Varying an antibody Fv against a tail protein

How can an antibody grip a surface where nonpolar side chains lie among acids, amides and hydroxyls? That is the problem posed by this site on a tail protein from metagenomes, which spans several strands and their neighboring loops. Covering nonpolar surface is generally favorable, but any polar group buried along with it loses its water and needs a new partner.

The target sequence is: MADELRIGVTMSFEKGGAKARRAEHIEVDVTGDAFNHDVQSVGTTEEQLAQGADLGTPGYCFLKNMDSTNYVEVGSTTGVYDIKLLAGEVALYRHNSATIYAKANTAACLVEYFLIEA

The starting Fv is: VH: EVQLVQSGAEVKKPGESLKISCKGSGYNFTHFSIGWVRQMPGKGLEWMGDIIPANSYITYSEKFKVQVTISADKSISTAYLQWSSLKASDTAMYYCARRNYYKEYGHGLALDYWGQGTLVTVSS VL: DIVMTQTPLSLSVTPGQPASISCRSSQSLLLGSGSTNLHWYLQKPGQSPQLLIYKVSNRFSGVPDRFSGSGSGTDFTLKISRVEAEDVGVYYCSQHMFLLSTFGQGTKVEIK

All structures and binding outcomes here are predictions drawn from a modeled interface, and none is measured. Binder residues carry H: for the heavy chain or L: for the light chain, target residues have no prefix, and numbering is sequential along each chain. Each design is made from the best so far, called the incumbent, and compared with it.

Carrying H:N55Y, the binder is predicted to attach to the target more firmly. The asparagine, in CDR-H2, only grazes the target's M66, whereas the tyrosine lies against both M66 and L110. Elsewhere, L:L31 gains a contact with A50. A broad aromatic ring probably covers the methionine and leucine better than a small, polar amide can. This design becomes the incumbent.

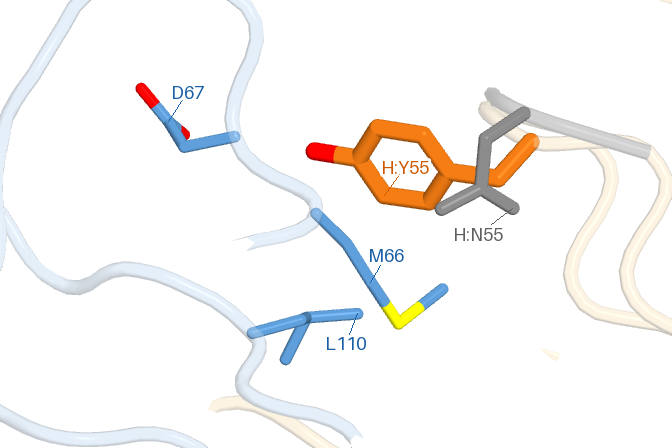
H:N55Y is shown with the old side chain in gray, the new one in orange, and target residues M66, D67 and L110 in blue. In every panel, a dashed line is a polar contact in that particular model; the description keeps to bonds found in a majority of the models.

Should H:I52E be adopted, the target is expected to be held far more weakly. The isoleucine, also in CDR-H2, rests on the target's L110. The glutamate variant cannot be placed reliably on the target, so its contacts are unknown. A reasonable inference is that a carboxylate pays heavily for leaving water to sit beside a leucine. The incumbent keeps H:I52.

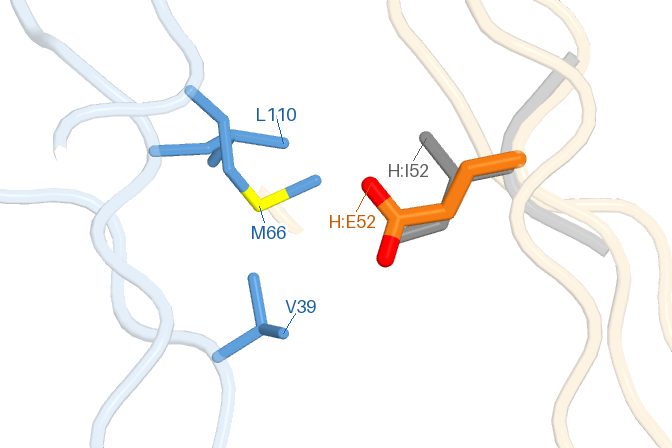
H:I52E is overlaid on the earlier design's pose, near target residues V39, M66 and L110.

Against the incumbent, L:L31Q likely loses on predicted binding, and by a wide margin. This CDR-L1 leucine touches A50 in a target loop, and with glutamine no trustworthy bound arrangement emerges. The two side chains are similar in size, which suggests that the trouble lies in offering a polar amide to the alanine's methyl group. The mutation is dropped.

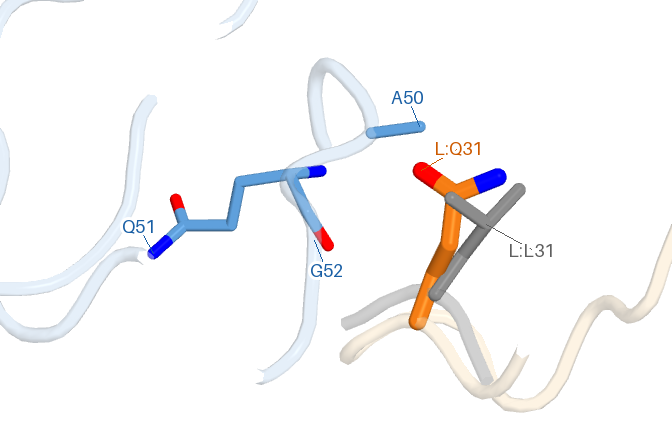
L:L31Q is superimposed on the earlier design's pose, with target residues A50, Q51 and G52.

With L:G32S, the modeled binder attaches more firmly. The glycine in CDR-L1 already makes a backbone-to-backbone hydrogen bond with the target's Q51. Serine preserves it, adds hydrogen bonds to Q48 and to the backbone of Q51, and nestles against Q51. H:Y55 also picks up a contact with D67. The small hydroxyl seems well suited to this polar loop, finding partners without disturbing the backbone pairing. The incumbent now carries H:N55Y and L:G32S.

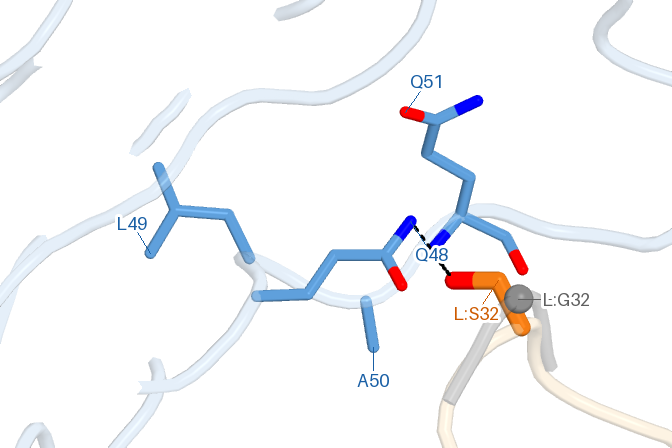
L:G32S appears beside target residues Q48, L49, A50 and Q51.

Should L:L31Y be adopted, the target is predicted to be held about equally tightly. Tyrosine keeps the leucine's contact with A50, extends to D38 and Q51, and hydrogen-bonds to D38. Meanwhile L:F98 gains a hydrogen bond from its backbone to D38 but stops packing against H37 and D38. The gains and losses may cancel, which is a reason to inspect a mutation's neighbors as well as the residue itself. The incumbent stays as it is.

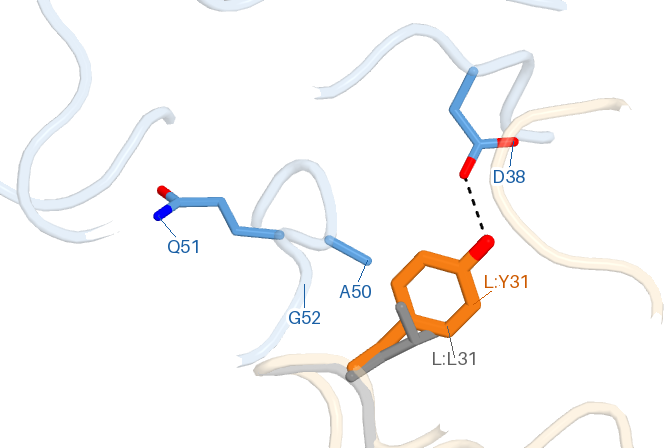
L:L31Y is drawn with target residues D38, A50, Q51 and G52.

Set against the incumbent, H:Y102R likely loses on computed binding. The tyrosine in CDR-H3 covers A108 and L110 on a target strand, while arginine merely brushes S41. Other contacts go too: H:Y55 with D67, H:Y101 with V39, and the hydrogen bond from L:S32 to Q48. A flexible, charged side chain appears to be a poor substitute for a ring on this nonpolar patch, and H:Y102 remains.

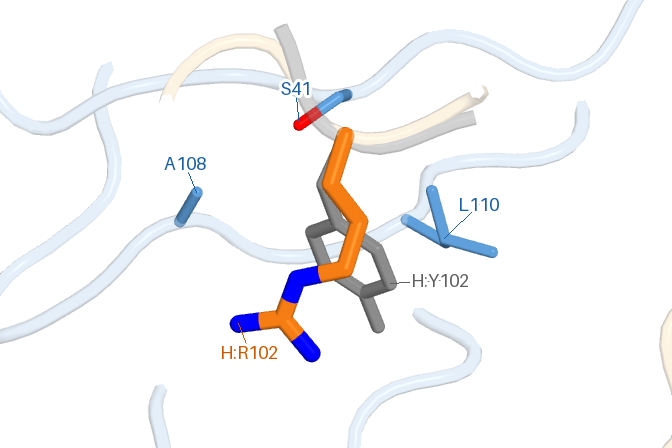
H:Y102R is shown with target residues S41, A108 and L110.

Carrying both H:I52V and L:F98L, the binder is expected to attach far less firmly. In the incumbent, H:I52 meets the target's L110, and L:F98 in CDR-L3 spreads over N36, H37, D38 and G52. The double mutant yields no dependable model of the complex. Both replacements stay nonpolar but are smaller, so lost fit is a plausible cause, although neither can be blamed individually. Neither is kept.

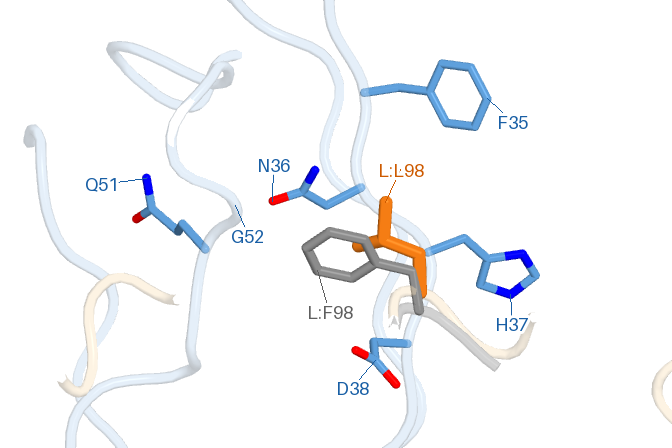
L:F98L is shown among target residues F35, N36, H37, D38, Q51 and G52.

Should H:Y57E and H:E104F be adopted together, the target is predicted to be held much more weakly. H:Y57 in CDR-H2 lies against the target's V39, M66 and E112 and hydrogen-bonds to H37 and E112. H:E104 in CDR-H3 only skims S41 and A108. The variant's placement is too uncertain to give new contacts. Removing a ring and putting a negative charge near E112 could be costly, but the accompanying phenylalanine may also contribute. The incumbent stands.

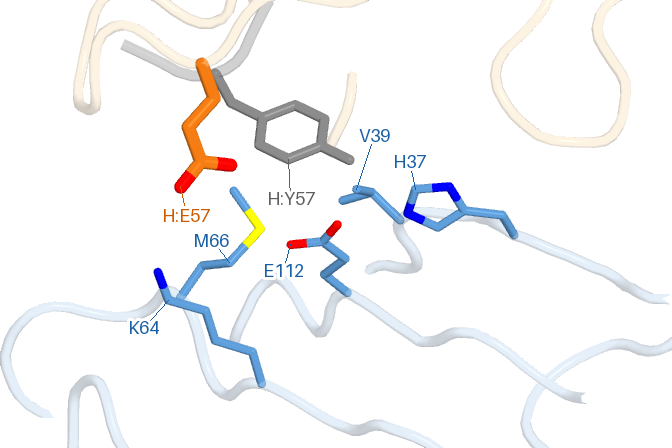
H:Y57E is laid onto the earlier design's pose, with target residues H37, V39, K64, M66 and E112.

Against the incumbent, H:Y57F likely ties on predicted binding. Phenylalanine retains the packing with the target's V39, M66 and E112 but, lacking a hydroxyl, gives up the hydrogen bonds to H37 and E112. L:F98 also loses touch with H37. The ring therefore seems to matter more than the hydroxyl, whose bonds may only repay the cost of shedding water. With no gain, the tyrosine stays.

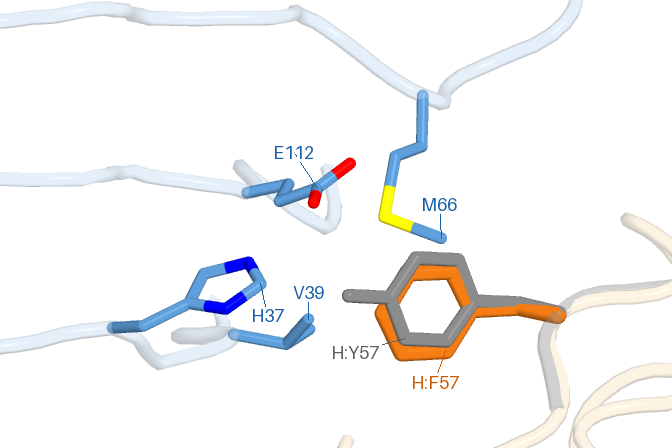
H:Y57F is drawn beside target residues H37, V39, M66 and E112.

Carrying L:L31Y and L:S33N, the binder is computed to attach more firmly. As before, the tyrosine reaches beyond A50 to the target's D38 and Q51 and hydrogen-bonds to D38, while L:F98 gives up packing against H37 and D38. Nearby in CDR-L1, L:S33 has only a glancing contact with A50, and L:N33 only glancing contacts with Q48 and A50. Since L:L31Y alone ties with the same incumbent, the asparagine appears to tip the balance, but its contacts do not explain how, and it is not tried without the tyrosine. Both mutations enter the incumbent.

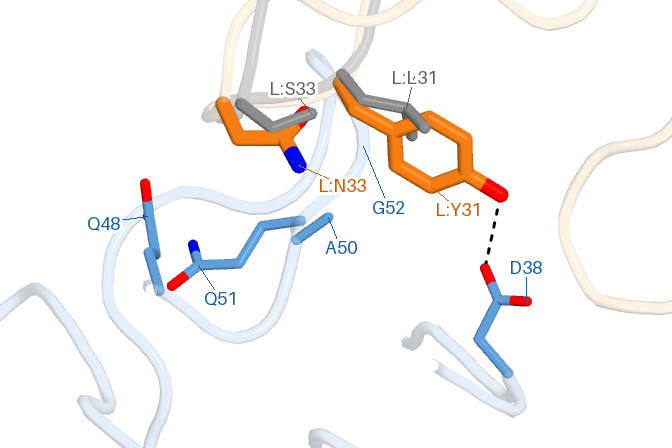
L:L31Y and L:S33N are shown with target residues D38, Q48, A50, Q51 and G52.

Should H:Y57F be adopted in this new background, the target is expected to be held about as tightly. The ring again stays on V39, M66 and E112, and the hydrogen bonds to H37 and E112 again disappear. This time H:I52 loses contact with L110, and H:Y55 with D67. The repeated tie supports the view that the hydroxyl is dispensable, and the incumbent is unchanged.

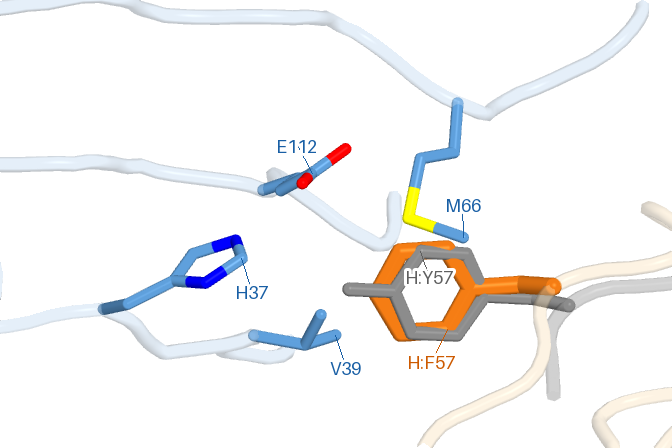
H:Y57F appears with target residues H37, V39, M66 and E112.

Compared with the incumbent, the pair H:Y55A and L:Y31I likely loses on modeled binding. Alanine still touches the target's M66 but no longer reaches D67 or L110. Isoleucine keeps A50 but forfeits the packing with D38 and Q51 and the hydrogen bond to D38. In addition, H:I52 trades L110 for V39, and L:F98 regains packing with D38. Each smaller side chain covers less of the target, which probably explains the decline, though their shares cannot be separated. Both tyrosines are retained.

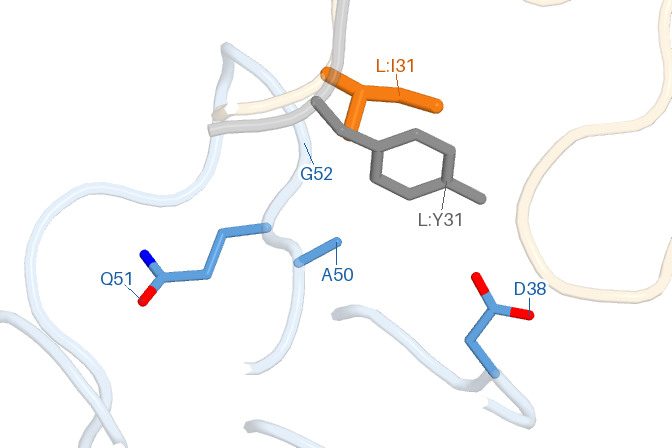
L:Y31I is drawn near target residues D38, A50, Q51 and G52.

With H:N28D, the binder is predicted to attach with about equal firmness. Neither asparagine nor aspartate makes a lasting contact with the target from this CDR-H1 position, so the added charge is presumably too remote to matter. The mutation is not carried forward.

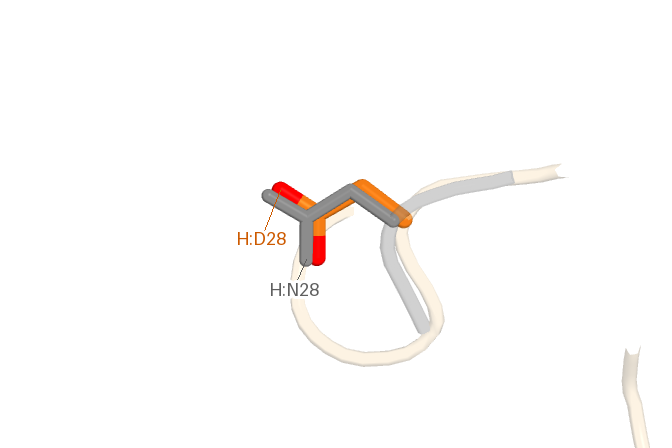
H:N28D is shown with no target residue close enough to be drawn.

Should H:Y101M be adopted, the target is expected to be held roughly as tightly. Methionine takes over the contacts that this CDR-H3 tyrosine makes with V39 and L110, although H:K103 loses its hydrogen bond to the backbone of S41. Nonpolar bulk seems sufficient here, with or without a ring. The incumbent keeps H:Y101.

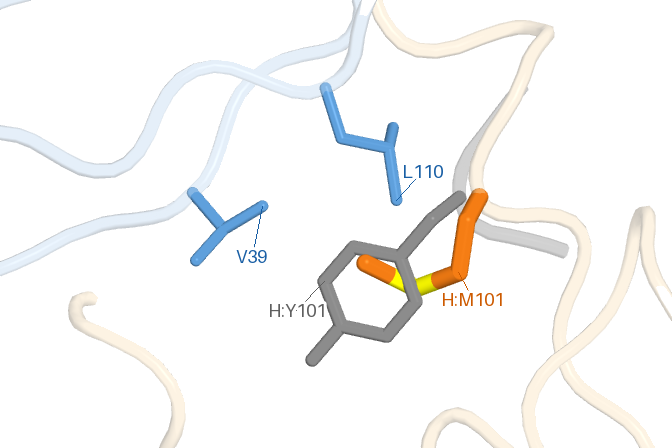
H:Y101M is shown beside target residues V39 and L110.

The best design overall combines H:N55Y, L:L31Y, L:G32S and L:S33N. It is predicted to bind far better than the starting Fv, and its interface is modeled with confidence.

Its sequence is: VH: EVQLVQSGAEVKKPGESLKISCKGSGYNFTHFSIGWVRQMPGKGLEWMGDIIPAYSYITYSEKFKVQVTISADKSISTAYLQWSSLKASDTAMYYCARRNYYKEYGHGLALDYWGQGTLVTVSS VL: DIVMTQTPLSLSVTPGQPASISCRSSQSLLYSNGSTNLHWYLQKPGQSPQLLIYKVSNRFSGVPDRFSGSGSGTDFTLKISRVEAEDVGVYYCSQHMFLLSTFGQGTKVEIK

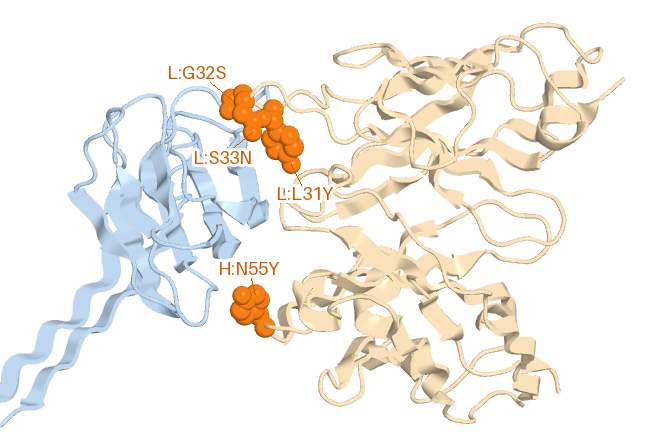
The whole final complex is shown with the target in pale blue, the binder in pale orange, and the side chains that differ from the start as orange spheres.

The predictions favor a heavy chain that covers the target's V39, M66, A108 and L110 with substantial nonpolar side chains. That means isoleucine at H:52, tyrosines at H:55 and H:102, tyrosine or phenylalanine at H:57, and tyrosine or methionine at H:101. H:K103 adds a salt bridge to E47, though no design tests its worth.

On the light chain, they favor serine at L:32 to hydrogen-bond with the target's Q48 and Q51, and leucine or tyrosine at L:31 against A50, with the best result from tyrosine paired with asparagine at L:33. L:F98 and L:L99 cover the strand from N36 to V39, and the backbone of L:L30 pairs with that of A53.

The predictions argue against glutamate at H:52, arginine at H:102 and glutamine at L:31. They also disfavor shrinking H:52 and L:98 together, shrinking H:55 and L:31 together, and combining H:Y57E with H:E104F. In these models, the target prefers its nonpolar patches well covered, with polar groups placed where they have partners.